# Nanobody variants against a Clostridium helix-turn-helix domain protein

The surface this nanobody covers on its target, a helix-turn-helix domain protein from Clostridium, combines loops, a strand and part of a helix. It offers nonpolar proline, leucine and isoleucine side chains alongside charged glutamate and lysine.

Target sequence: MIKERLNELPPLITVKEMAQVLRIERSTANEIIYRENFTIIMLKSRRTRIIKEELINWLENNTAKYKFNG

Starting nanobody: QLQLVESGGGLVQPGGSLRLSCEASGFTVSLNFMGWYRQAPGKQRELVAFITRGGETVYADSVKGRFTISRDNAKNTVYLQMNSLRPEDTAIYYCAKLGGSGGRRSGEGYNYWGKGTPVTVSS

Predicted structure:
């Protein structure tokens, strides 16, 4: 399950990690982040993260809107 | 109305310790993502520590092993225990309510900041 793969990731994840877990391209992950208004956490020096718990909750609530392999 | 009130900052010598407190009102700390940020003069705010609703913690590399974020749900309060303080830790420290909606309008999910509590580490 996608949620099992997410459980092994840290609480703040990169867009690359999101894309890898969802088996989508990074551009698609960025589009989801933008369209769905995910929280963007700014680290030092322009490094950004998203909140893993937010992604998990979003997946639970949006299975009909988006279809993912895995 | 949301309020975050930081306290516990001050002047301390290198190697010293401080414990910052953040009392929240208008929302429940344990139901939200909470964090501590800091801003040194002439620099942008940076994340110092983050705690999830489930209690997982994240730290900036520069403070790992020295700082501990925690919360007391009965007091609706978030803490930052700062040990082994260094001059580069000098900043205004802000408590923040964090989070978005994940498929919902994110207006309530923007970072909401306290007024900050100054910390000066100087010999």
């Amino acid at each position: 399950m996608i949620k099992e793969r997410l459980n092994e990731l840290p609480p703040l994840i990169t867009v690359k990690e999101m894309a890898q877990v969802l088996r989508i391209e990074r551009s698609t992950a960025n589009e989801i982040i933008y369209r769905e208004n995910f929280t963007i956490i700014m680290l030092k020096s322009r490094r950004t993260r998203i909140i893993k718990e937010e992604l998990i909750n979003w997946l639970e609530n949006n299975t009909a809107k988006y279809k993912f392999n895995g | 109305q949301l309020q975050l009130v930081e306290s516990g900052g001050g002047l301390v010598q290198p190697g010293g310790s401080l414990r910052l407190s953040c009392e929240a009102s208008g929302f429940t700390v344990s139901l939200n993502f909470m964090g501590w940020y800091r801003q040194a003069p002439g620099k942008q705010r940076e994340l110092v520590a983050f705690i999830t609703r489930g209690g997982e913690t994240v730290y900036a590399d520069s403070v790992k092993g020295r700082f501990t974020i925690s919360r007391d749900n009965a007091k609706n309060t978030v803490y930052l225990q700062m040990n082994s303080l260094r001059p580069e830790d000098t900043a205004i420290y802000y408590c923040a309510k964090l989070g978005g909606s994940g498929g919902r309008r994110s207006g309530e999910g923007y970072n909401y900041w306290g007024k900050g509590t100054p910390v000066t580490v100087s010999s």

All structures and outcomes here are computed, and none has been confirmed by experiment. Each step is compared with the working design, the best variant up to that point. Numbering is sequential along each chain, and residues belong to the binder unless marked as the target's.

## 1. T52S

In CDR2, T52 rests against target P11. Hypothetically, would T52S make this nanobody worse at binding the target or better?

Prediction: Better, so T52S enters the working design. S52 only grazes target E53, but neighboring R53 now lies against that glutamate and forms a salt bridge with it. Removing a methyl group may give the loop room to settle.

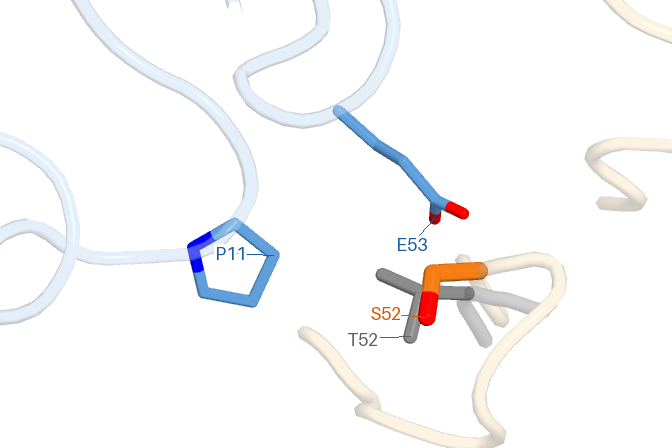
T52S is shown near target P11 and E53, with the old side chain gray, the new one orange and target residues blue. Here and below, any dashes link polar atoms that lie close in one sampled model; the text follows the consensus of the predictions, so the two can differ.

## 2. G109L

G109, in CDR3, makes no lasting contact with the target. Is G109L expected to be a help, a hindrance, or neither for binding?

Prediction: Neither, really, and G109 stays. The leucine also finds no steady partner, so its added nonpolar surface probably goes unused.

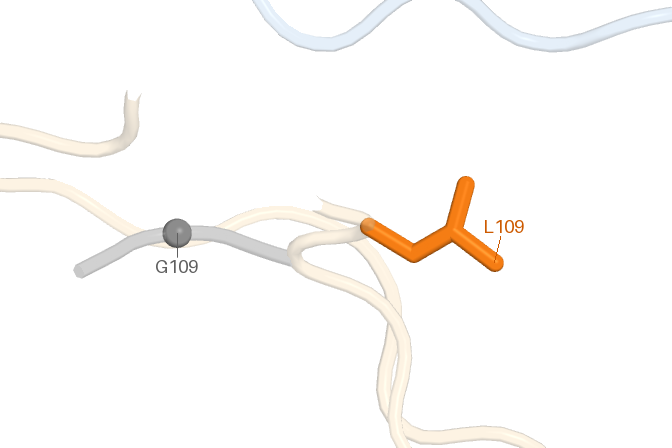
G109L is shown with the old binder overlaid on the new pose and no target residue close enough to draw.

## 3. R53E/L98V

R53 in CDR2 forms a salt bridge with target E53, while L98 in CDR3 leans on target I41. Could R53E/L98V give the binder a tighter modelled hold?

Prediction: No, a far looser hold, and both changes are dropped. The variant cannot be placed reliably on the target. Repulsion between two glutamates is a plausible cause, as is valine's shorter reach, but their effects cannot be separated.

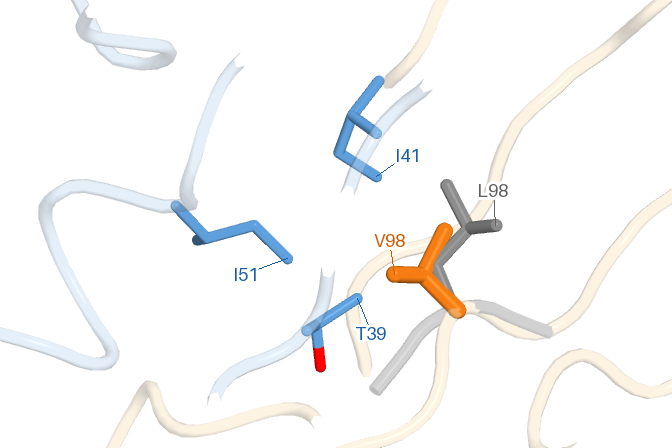
L98V is shown near target T39, I41 and I51, with the variant overlaid on the earlier pose.

## 4. R53Q/S101Y

R53 pairs with target E53, and S101 in CDR3 just brushes target E54. Is R53Q/S101Y predicted to improve on the working design?

Prediction: No, it is a setback and is not kept. Q53 has a backbone hydrogen bond to target E53 but no salt bridge, while Y101 lies against target E54 and W58. The lost charge pair may outweigh the new aromatic contacts, though either change could be responsible.

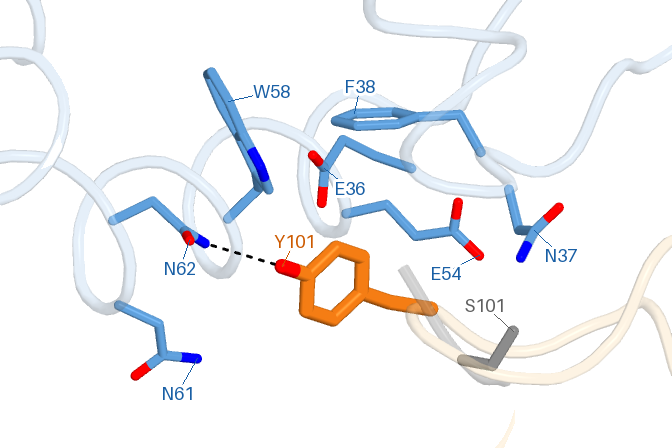
S101Y is shown among target residues including E54 and W58.

## 5. F33M

F33, in CDR1, sits against target I51, E53 and E54, where a loop enters a helix. Is F33M likely to gain or lose affinity?

Prediction: Likely to lose affinity, so F33 stays. Methionine still meets target I51 and E53 but no longer rests on target E54. A flexible chain probably covers this patch less well than a broad, flat ring.

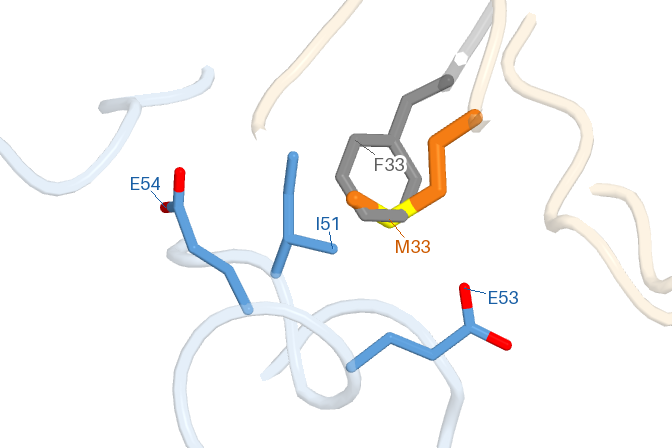
F33M is shown beside target I51, E53 and E54.

## 6. F50Y/G99K

F50 in CDR2 presses on target L12 and I51, and G99 in CDR3 skims target T39 and E54. Would F50Y/G99K make predicted binding worse or better?

Prediction: Far worse, and the pair is set aside. No dependable binding arrangement emerges. Tyrosine may push a hydroxyl into nonpolar surroundings, or lysine may crowd a space that suits glycine; this step cannot tell which.

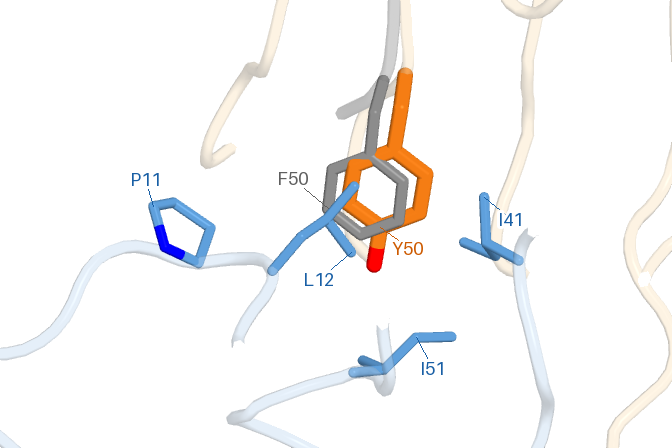
F50Y is shown with target P11, L12, I41 and I51.

## 7. V58K

V58, in CDR2, lies against target loop residues P11 and L12. What is the computed verdict on V58K: a help, a hindrance, or neither?

Prediction: A hindrance, so the working design stands. The variant's placement is too uncertain for contacts to explain the loss. Lysine's length or positive charge may be unsuitable beside this loop.

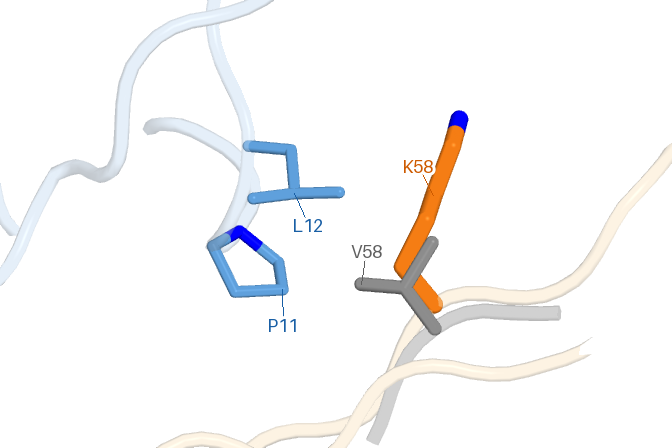
V58K is shown next to target P11 and L12.

## 8. G54S/V58D

Within CDR2, G54 lightly touches target E53, and V58 rests on target P11 and L12. Could G54S/V58D tighten the predicted hold?

Prediction: Yes, a tighter hold, and both changes join T52S. The binder shifts, with D58 keeping valine's partners and F50 reaching target P11. Target E53 gains backbone hydrogen bonds with binder R53 and S54 and a hydrogen bond with binder S52, although R53 no longer nestles against it. This polar network may explain the gain, but neither change can be credited alone.

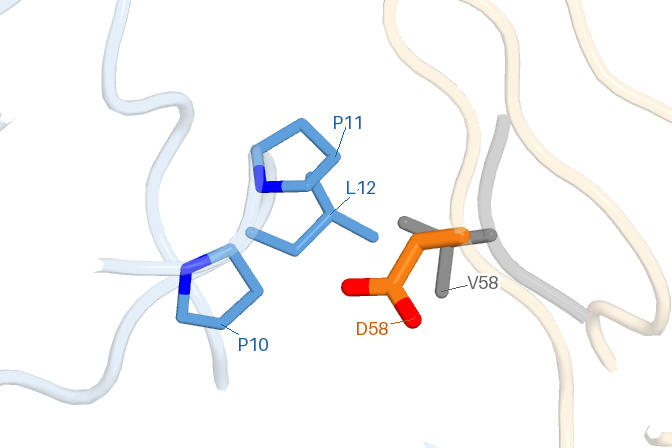
V58D is shown alongside target P10, P11 and L12.

## 9. F33K

The F33 ring covers target I51 and the acidic target residues E53 and E54. Is F33K predicted to be an improvement on the working design?

Prediction: No, a large setback, and F33 is retained. Lysine touches the same residues and even forms a salt bridge with target E54. However, the binder moves: despite some new packing elsewhere, S52 and S54 lose their hydrogen bonds to target E53, and framework L47 trades target L43 for I41. A matching charge apparently cannot replace the ring's shape.

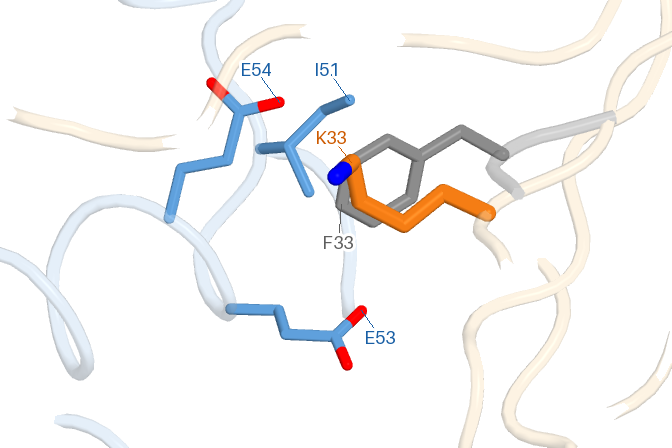
F33K is shown with target I51, E53 and E54.

## 10. F33L/T57Y

F33 lies on target I51, E53 and E54, while T57 in CDR2 has only glancing contact with target P11. Is affinity likely to rise or fall with F33L/T57Y?

Prediction: Likely to fall sharply, so neither change is kept. There is no trustworthy pose to inspect. Losing the ring would fit the results for F33M and F33K, but the bulky tyrosine could also contribute.

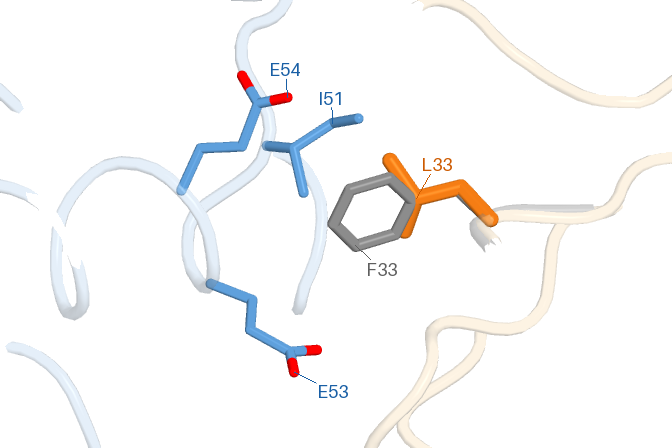
F33L is shown near target I51, E53 and E54, with the variant superimposed on the earlier pose.

## 11. R53N

R53 engages target E53 through both a salt bridge and a backbone hydrogen bond. Hypothetically, would R53N make binding worse or better?

Prediction: Far worse, and R53 stays. The variant has no convincing placement on the target. Asparagine is short and neutral, so this single change suggests that arginine's reach, charge or both matter, consistent with steps 3 and 4.

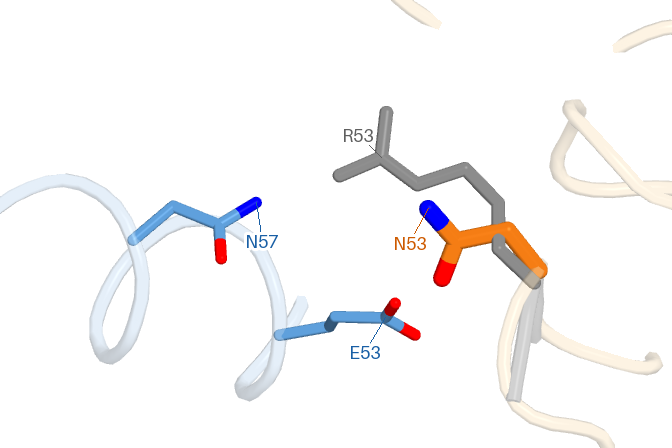
R53N is shown near target E53 and N57, with the variant placed on the earlier pose.

## 12. R105G

R105, in CDR3, brushes the target loop from N37 through I40. Is R105G expected to help binding, hinder it, or do neither?

Prediction: Neither, really, and the change is not adopted. G105 retains only faint contact with target N37, and R53 loses its backbone hydrogen bond to target E53. The light contacts of R105 seem to contribute little.

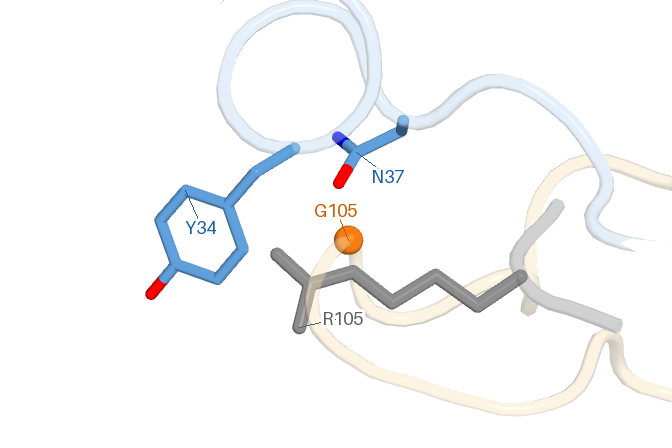
R105G is shown near target Y34 and N37, with the old binder overlaid on the new pose.

## 13. G107P

G107, also in CDR3, scarcely reaches target I40. Could G107P give the binder a tighter computed hold?

Prediction: No, a much looser hold, so glycine remains. No reliable complex is obtained. Glycine allows backbone angles that proline forbids, so the change may distort CDR3 even though this position offers little direct contact.

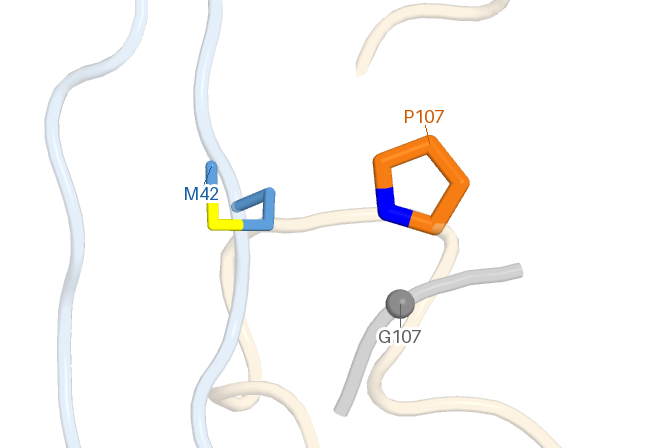
G107P is shown near target M42, with the variant superimposed on the earlier pose.

## 14. F33V/S52T

F33 rests on target I51, E53 and E54, and S52 hydrogen-bonds to target E53. Is F33V/S52T predicted to improve on the working design?

Prediction: No, it falls far behind and is discarded. In a shifted pose, V33 contacts target T39 and I51 but leaves the glutamates. T52 keeps the hydrogen bond to target E53, but R53 and S54 lose theirs, and binder E56 comes close to that like charge. Steps 1, 5 and 9 suggest that both changes could be costly.

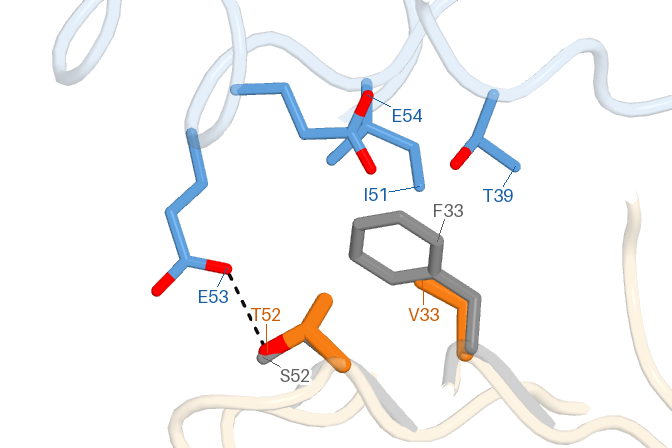
F33V/S52T is shown with target T39, I51, E53 and E54, with the old binder overlaid on the new pose.

## 15. L98I

L98, in CDR3, leans on I41 in the target's strand. Is L98I likely to gain or lose affinity?

Prediction: Likely to gain affinity, and L98I enters the working design. I98 only lightly touches target T39, I41 and I51, and S54 loses its backbone hydrogen bond to target E53. These contacts do not explain the gain; isoleucine's shape may simply suit the base of CDR3.

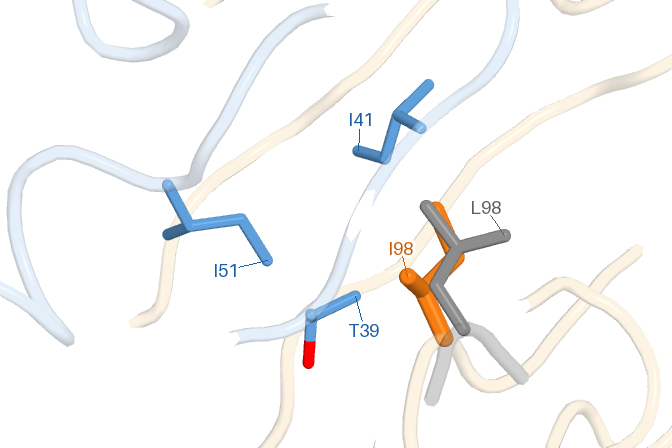
L98I is shown beside target T39, I41 and I51.

## 16. E56I/G103S

E56 in CDR2 lies against target P11 and forms a salt bridge with target K52, while G103 in CDR3 has no steady partner. Is E56I/G103S a help, a hindrance, or neither for predicted binding?

Prediction: A hindrance, so both changes are dropped. I56 still meets target P11 but cannot form the salt bridge. New hydrogen bonds appear, including a backbone one between S103 and target N37, while F33 loses packing with target E53 and F50 with target P11. The missing charge pair is a plausible cause, though it is not isolated.

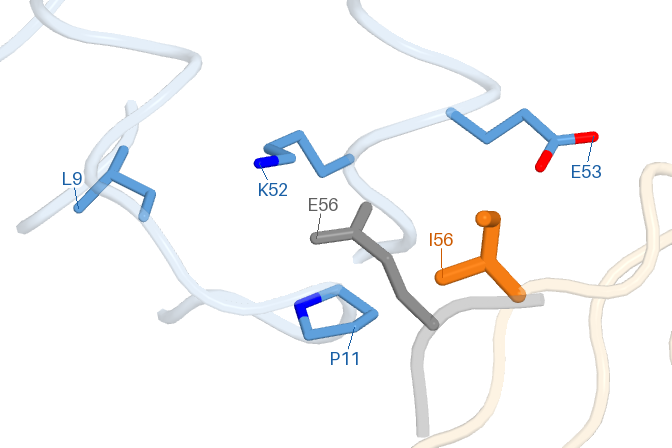
E56I is shown with target L9, P11, K52 and E53.

## 17. S52H

In the working design, S52 makes only slight contact with target E53. Could S52H tighten the modelled hold?

Prediction: No, the hold is far looser, and S52 stays. The binder cannot be positioned with confidence. Since serine also outranks threonine, the likely difficulty is too little room for a histidine ring.

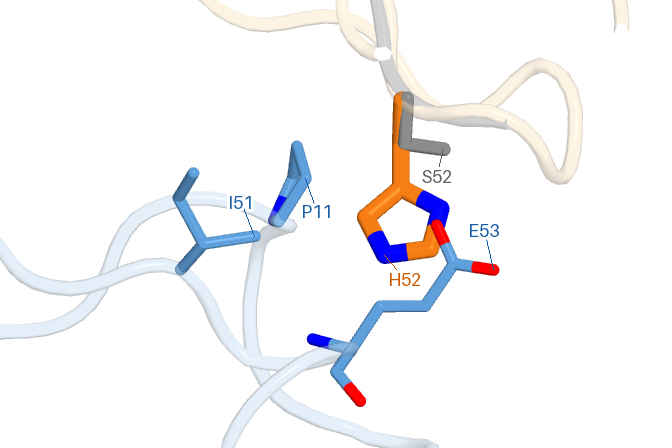
S52H is shown near target P11, I51 and E53, with the variant placed on the earlier pose.

## 18. T28L

T28, in CDR1, has no persistent contact with the target. Is T28L predicted to be an improvement on the working design?

Prediction: No, it ranks lower and is not kept. L28 likewise has no steady partner, and S54 regains its backbone hydrogen bond to target E53. The contacts leave this loss unexplained.

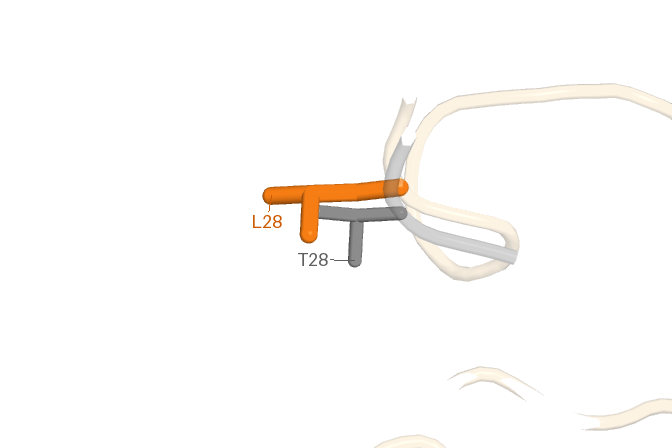
T28L is shown with no target residue near enough to draw.

## What the predictions favor

The best design overall carries T52S/G54S/V58D/L98I. It ranks far above the start, and its interface is predicted with moderate confidence.

Final sequence: QLQLVESGGGLVQPGGSLRLSCEASGFTVSLNFMGWYRQAPGKQRELVAFISRSGETDYADSVKGRFTISRDNAKNTVYLQMNSLRPEDTAIYYCAKIGGSGGRRSGEGYNYWGKGTPVTVSS

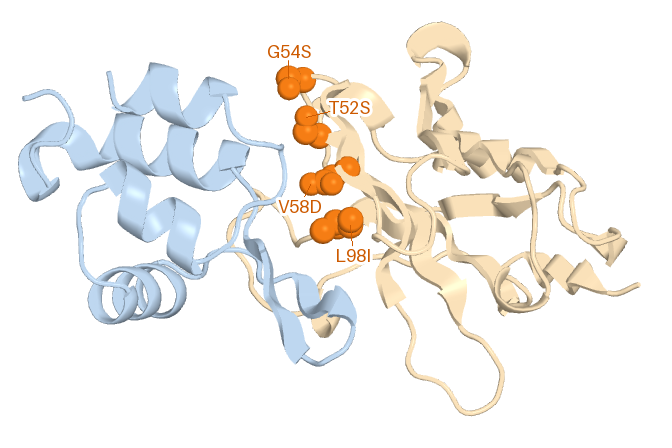
The whole final complex is shown with the target pale blue, the binder pale orange and the side chains that differ from the start as orange spheres.

The predictions favor an aromatic center, with F33 on target I51, E53 and E54, and F50 on target P11, L12, I41 and I51. Every variant lacking F33 ranks lower, whereas F50 is changed only as part of a pair. The framework adds L47 against target I41 and L43, and an E46 salt bridge to target K44, though neither position is varied.

Around this center, the predictions favor a long, positive R53 facing target E53 and, less certainly, an acidic E56 paired with target K52. In the final model, R53 contributes packing and a backbone hydrogen bond, so its value may go beyond charge. Small serine is preferred at 52, isoleucine at 98, and S54 with D58 as a pair.

They argue against enlarging position 52, putting lysine at 33 or 58, and placing proline at 107. R105G and G109L make little difference, but the losses with G107P and T28L caution against treating a position as free to change merely because it makes little contact.